Nanobody variants against a PqqD family protein

The target is a PqqD family protein from Nocardiopsaceae, possibly a single domain of it: MVKLKSTVKISANEEGALLLDTKRGTYWHLNAVGIRLAEALDVERSVDELVLTVTTDFDVPPDVARRDVRKLLRDMKKARLVEGRIA

The starting binder is this nanobody, numbered sequentially along its chain: QVQLQESGGGLVQAGGSLRLSCAAAGRTSSINAVGWFRQAPGKEREFVGTMSWGDGSTYYADSVKGRFIISRDNAKNTVYLQMNSLKPEDTAVYYCAAAEPAGLYMFRFPYWGQGTQVTVSS

All structures and binding outcomes here come from computer prediction, not from measurement.

Q: The binder's Tyr105, in CDR3, lies against the target's Asn31, Val33, Gly34, Asp68 and Leu72, and hydrogen-bonds to Asp68 and the Asn31 backbone. With glycine in place of Tyr105, is predicted binding tightened or loosened?

A: Loosened, by the look of it. The variant cannot be placed on the target with confidence. Glycine has no side chain, so the loop probably loses an anchor against the target's helices.

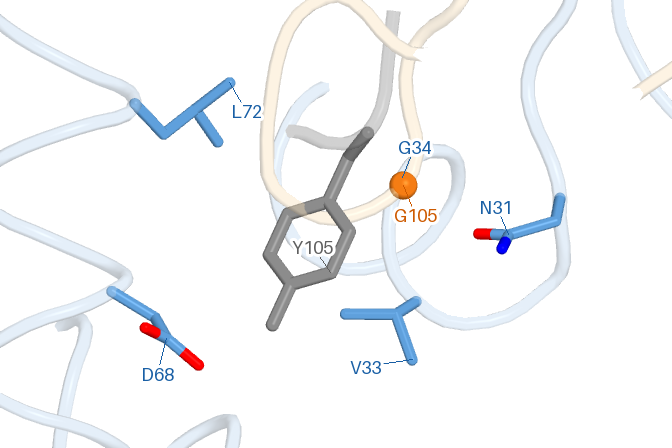
Glycine in place of Tyr105 near the target's Asn31, Val33, Gly34, Asp68 and Leu72, with the old side chain gray, the new one orange and target residues blue. Dashes in these pictures mark polar contacts in a single prediction; the text goes by what most predictions agree on, which may be fewer bonds.

Q: Is isoleucine in place of Tyr105, the same residue that reaches the target's Asp68 and Leu72, predicted to be harmful or helpful?

A: Harmful, apparently, and again no reliable binding arrangement emerges. Isoleucine is hydrophobic but, like glycine, lacks a ring and a hydroxyl, which suggests that the site needs tyrosine's shape, its hydrogen bond, or both.

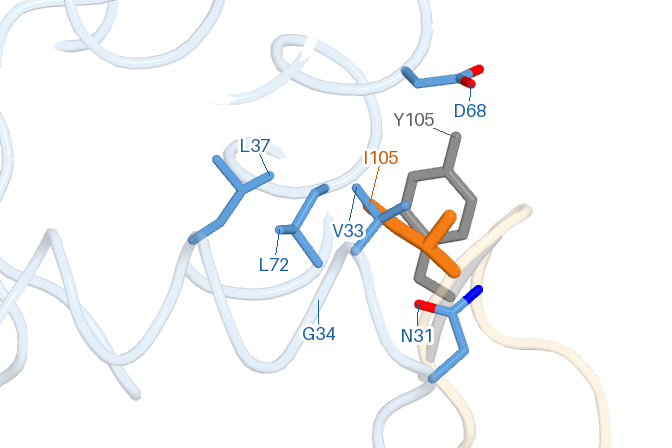
Isoleucine in place of Tyr105, with the target's Asn31, Val33, Gly34, Leu37, Asp68 and Leu72.

Q: The binder's Ala102, in CDR3, rests on the target's Trp28. Would serine in place of Ala102 be a predicted improvement on the best design so far?

A: No, a step backward, with the binder's position left uncertain. A polar hydroxyl may suit the tryptophan ring less well than alanine's plain methyl group.

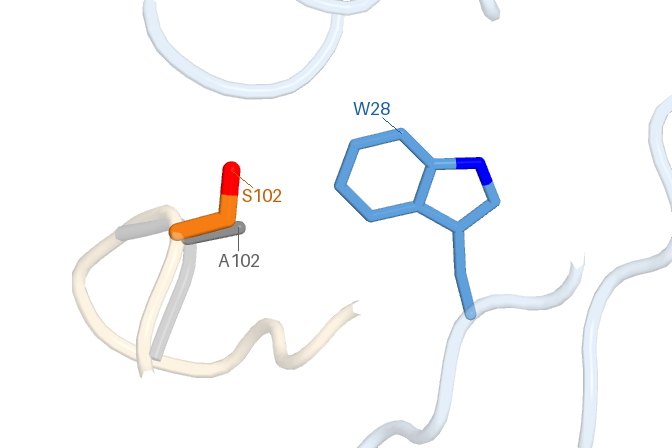
Serine in place of Ala102, beside the target's Trp28.

Q: The binder's Gly103, in CDR3, only grazes the target's Asp75. Does valine in place of Gly103 help or hurt predicted binding?

A: It hurts, and the modelled complex is too uncertain to read contacts from. Glycine takes little room and allows backbone angles that other residues resist, and the loop may need either property.

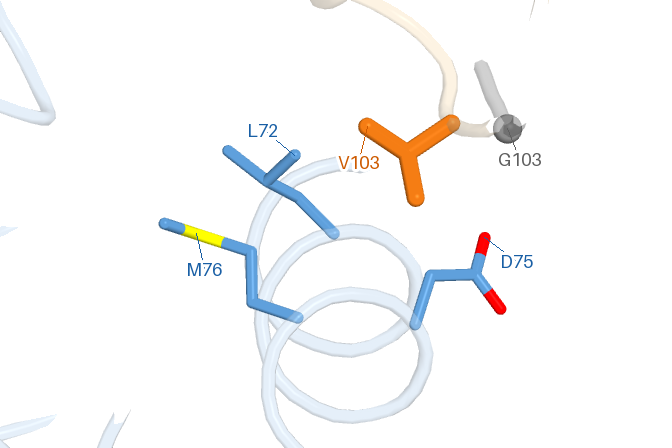
Valine in place of Gly103, with the target's Leu72, Asp75 and Met76.

Q: The binder's Leu104, in CDR3, leans on the target's Asp68 and Lys71, while its backbone hydrogen-bonds to Asp75. With glycine in place of Leu104, is the modelled grip tightened or loosened?

A: Loosened, it seems, and no dependable placement is found. Leucine's nonpolar bulk probably steadies the loop against this helix, since even charged residues offer carbon chains to lean on.

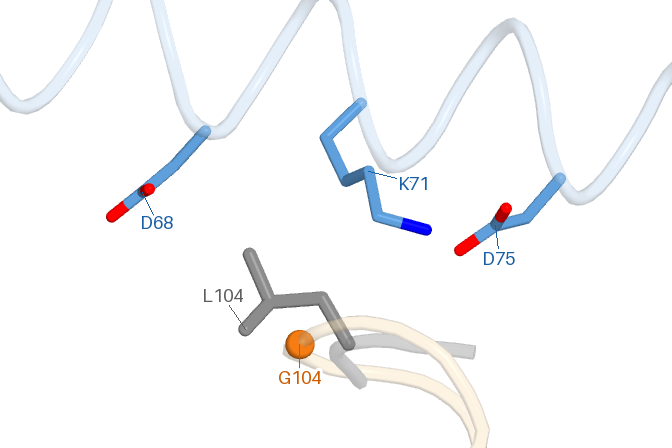
Glycine in place of Leu104, with the target's Asp68, Lys71 and Asp75.

Q: Is leucine in place of the binder's Gly103, at the edge of the target's Asp75, expected to be harmful or helpful?

A: Harmful, apparently, with no trustworthy fit to the target. Leucine branches farther from the backbone than valine yet also fares worse, so the likely trouble is the loss of glycine itself.

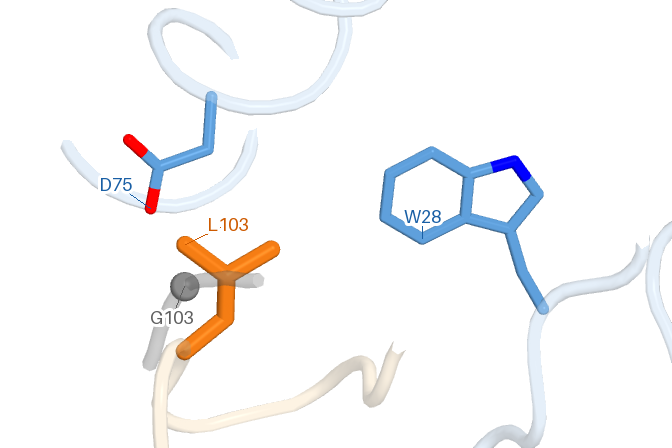
Leucine in place of Gly103, with the target's Trp28 and Asp75.

Q: The binder's Ala33, in CDR1, has no consistent contact with the target. Is isoleucine in place of Ala33 predicted to improve on the best design so far?

A: Yes, a large improvement, and the substitution is carried forward. Ile33 reaches the target's His29, a strand residue that the binder's Phe107 and Phe109 also touch. The larger hydrophobic side chain probably fills a gap that alanine leaves beside the histidine ring.

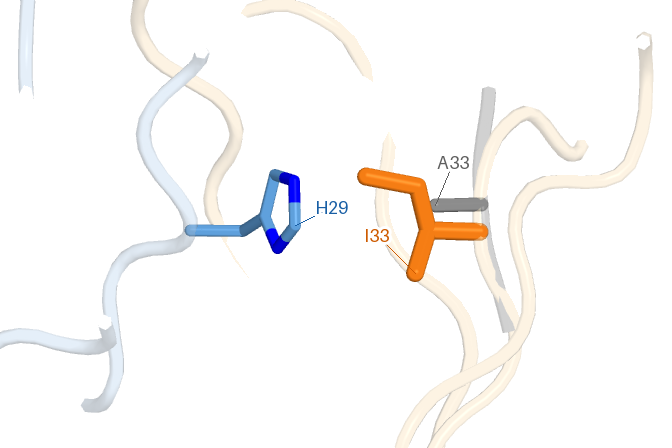
Isoleucine in place of Ala33, beside the target's His29.

Q: The binder's Thr58, in CDR2, brushes Glu15 in a target loop. Does tyrosine in place of Thr58 help or hurt in the prediction?

A: It helps, and Tyr58 joins Ile33 in the best design so far. The tyrosine still only brushes Glu15, and a salt bridge from the binder's Lys65 to the target's Glu14 disappears, so the contacts do not explain the gain.

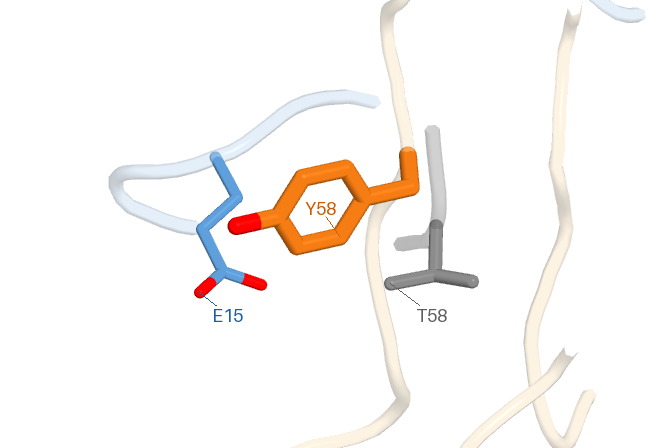
Tyrosine in place of Thr58, beside the target's Glu15.

Q: The binder's Asp55, in CDR2, makes slight contact with the target's His29 and Asn31. With histidine in place of Asp55, is computed binding tightened or loosened?

A: Loosened, by the look of it. His55 keeps no regular contact with the target, and the return of the salt bridge between the binder's Lys65 and the target's Glu14 does not compensate. Aspartate's small, charged side chain may suit these polar neighbors or help shape CDR2.

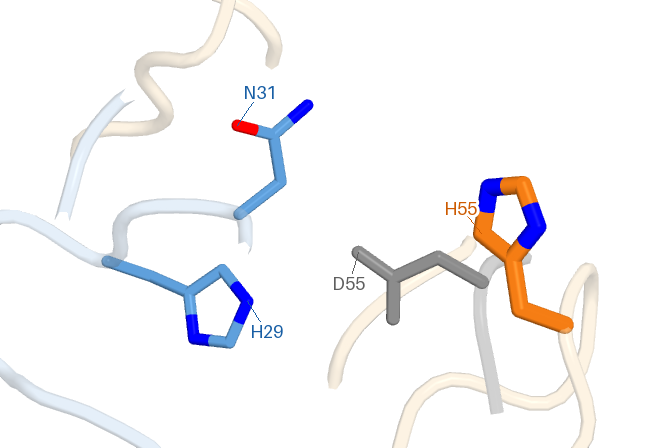
Histidine in place of Asp55, with the target's His29 and Asn31.

Q: The binder's Tyr58 skims the target's Glu15. Is glutamine in place of Tyr58 predicted to be harmful or helpful?

A: Harmful, apparently. Glutamine skims Glu15 too, so the contacts offer no explanation. Since tyrosine outperforms both threonine and glutamine, its broad aromatic ring may be what matters.

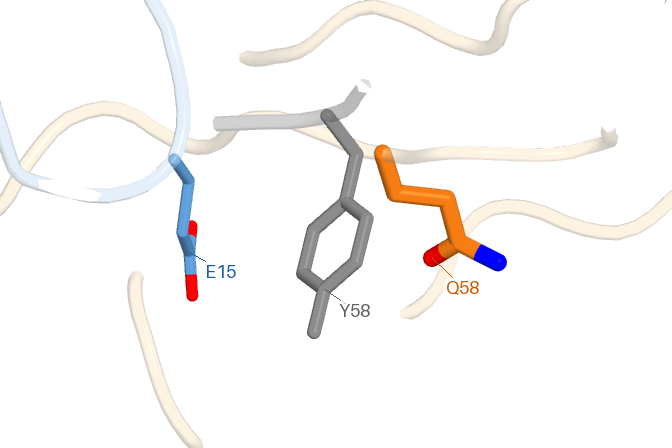
Glutamine in place of Tyr58, beside the target's Glu15.

Q: Would leucine in place of the binder's Asp55, on the fringe of the target's His29 and Asn31, be a predicted improvement on the best design so far?

A: No, a step backward. Like histidine, leucine makes no lasting contact with the target. Both replacements are bulkier and remove the negative charge, so aspartate's size or charge probably counts for more than its faint contacts suggest.

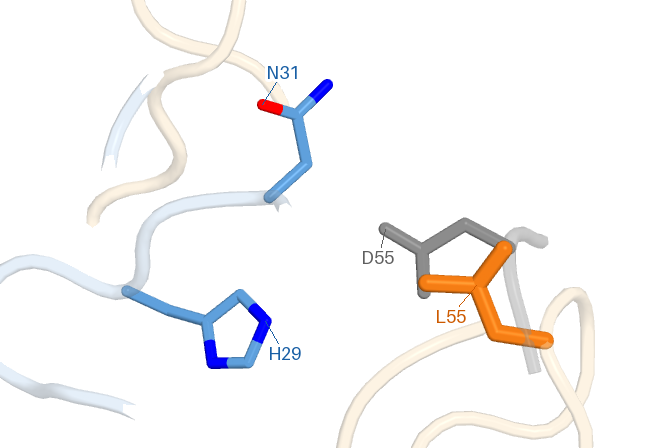
Leucine in place of Asp55, with the target's His29 and Asn31.

Q: The binder's Ile33 sits against the target's His29. Does arginine in place of Ile33 help or hurt modelled binding?

A: It hurts, by a wide margin, even though Arg33 still touches His29 and adds a hydrogen bond to it. A long, charged side chain is probably costly to confine here. Together with alanine's showing, this points to a need for compact hydrophobic bulk.

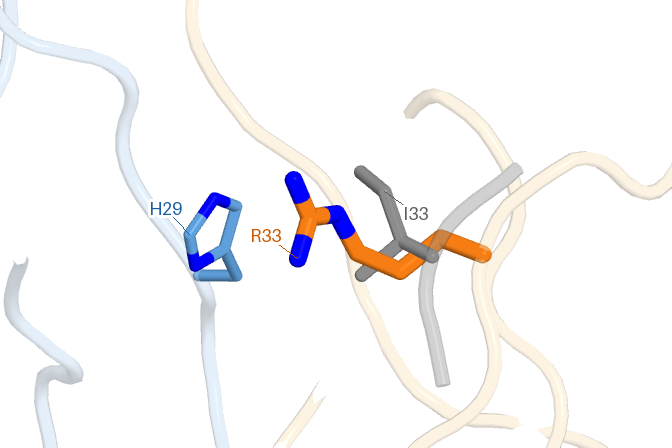
Arginine in place of Ile33, beside the target's His29.

Q: The binder's Pro110, in CDR3, has no persistent contact with the target. With alanine in place of Pro110, is predicted binding tightened or loosened?

A: Tightened, by the look of it, and Ala110 is kept along with Ile33 and Tyr58. The alanine makes no regular contact either, but the neighboring Phe109 gains a backbone-to-backbone hydrogen bond with the target's Tyr27 and a contact with Trp28. The binder's Phe47 also reaches the target's Ser11, while its Met106 loses touch with Leu30. Removing proline's rigid ring likely lets CDR3 pair more fully with the target's strand.

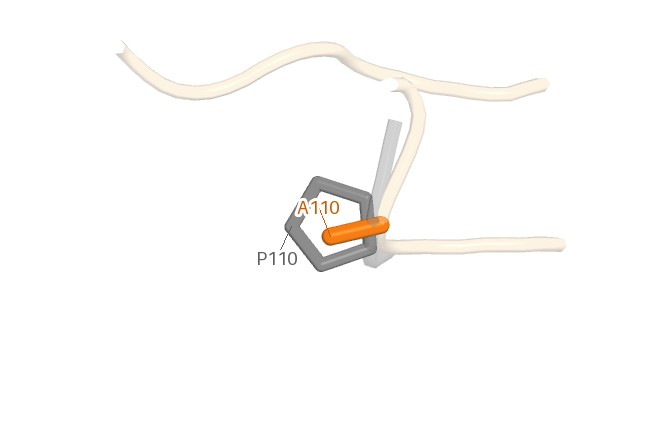
Alanine in place of Pro110, with no target residue near enough to be drawn.

Q: The binder's Leu104 touches the target's Asp68 and Lys71 and bonds through its backbone to Asp75. Is arginine in place of Leu104 expected to be harmful or helpful?

A: Harmful, apparently. Arg104 forms a salt bridge with Asp68 and a backbone hydrogen bond to Asn31, but gives up the Lys71 contact and the Asp75 bond. Elsewhere, the binder's Met106 picks up the target's Leu30 and Leu81, and its Phe47 loses Ser11. As with glycine, leucine's fit along the helix seems to be missed, and an added charge pair does not replace it.

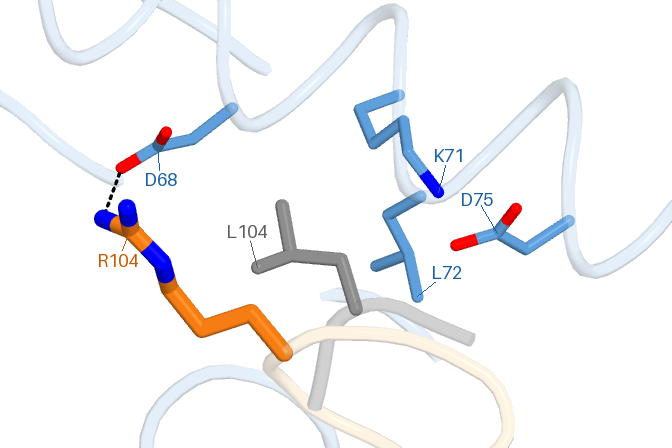
Arginine in place of Leu104, with the target's Asp68, Lys71, Leu72 and Asp75.

Q: The binder's Gly103 lies just within reach of the target's Asp75. Is arginine in place of Gly103 predicted to improve on the best design so far?

A: No, a step backward. Despite its opposite charge, Arg103 forms no stable contact with Asp75 or any other target residue. The binder's Tyr105 gains the target's Leu37 and its Met106 gains Leu81, but Ala102 loses Trp28, Phe47 loses Ser11, and the Leu104 backbone loses its bond to Asp75. Taken with valine and leucine, this suggests that a side chain here unsettles the loop.

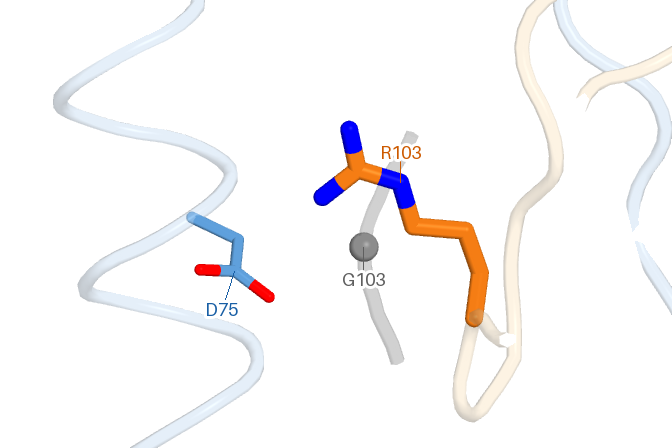
Arginine in place of Gly103, beside the target's Asp75.

Q: The binder's Thr50, in CDR2, lightly touches the target's Leu18. Does serine in place of Thr50 help or hurt predicted binding?

A: Neither, so threonine stays. Ser50 has no consistent target contact. The binder's Tyr60 gains a backbone hydrogen bond to the target's Glu15, and its Lys65 regains the salt bridge with Glu14, while Phe47 loses Ser11, Tyr59 loses Ala12 and Phe109 loses Leu18. These changes may simply cancel out.

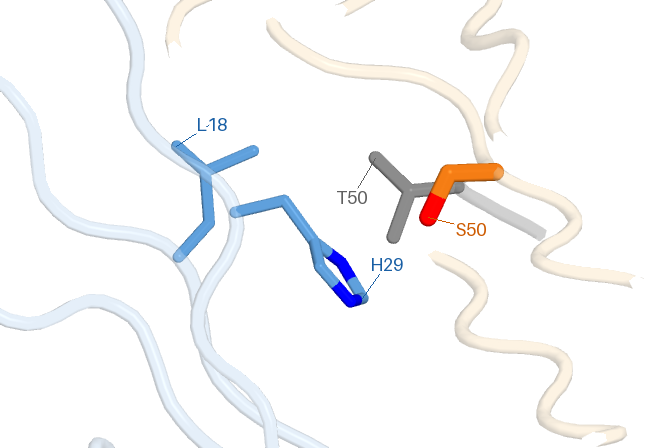
Serine in place of Thr50, with the target's Leu18 and His29.

The best design overall has isoleucine in place of Ala33, tyrosine in place of Thr58 and alanine in place of Pro110. It is predicted to bind far better than the starting nanobody, with a confidently modelled interface.

Its sequence is: QVQLQESGGGLVQAGGSLRLSCAAAGRTSSINIVGWFRQAPGKEREFVGTMSWGDGSYYYADSVKGRFIISRDNAKNTVYLQMNSLKPEDTAVYYCAAAEPAGLYMFRFAYWGQGTQVTVSS

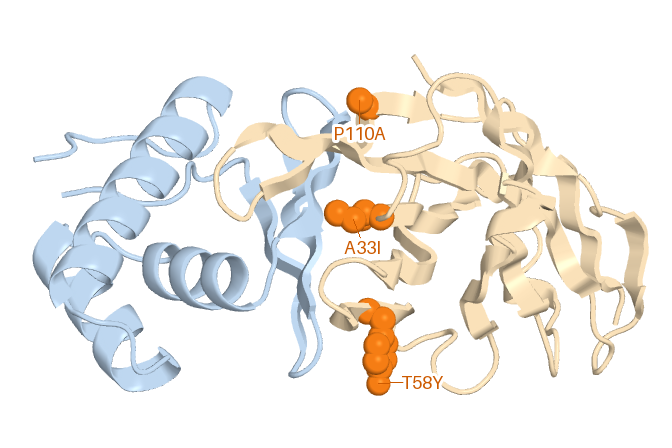
The whole final complex, with the target pale blue, the binder pale orange and side chains that differ from the start shown as orange spheres.

The predictions favor a binder whose CDR3 both holds the target's helices and runs along its strand from Tyr27 to His29. On the helical side, they favor tyrosine at binder position 105, bonded to the target's Asp68, and leucine at 104, with glycine at 103 and alanine at 102. Along the strand, they favor hydrophobic isoleucine at 33 against His29 and alanine over proline at 110. In CDR2 they prefer aspartate at 55 and tyrosine at 58, for less clear reasons, and accept threonine or serine at 50.

Other modelled contacts are not tested by substitution. The binder's Met106 lies among the target's Trp28, Leu72, Asp75 and Met76, and its Phe107 and Phe109 pair with the strand backbone. Its Tyr59 covers the stretch from Ser11 to Ala17, and its framework residues Phe37, Arg45 and Trp112 meet Tyr27.

The predictions disfavor stripping the side chains from binder positions 104 and 105, adding one at 103, a hydroxyl at 102, and bulkier residues at 55. They also disfavor arginine at 33, 103 and 104, where a polar partner nearby appears to count for less than fit.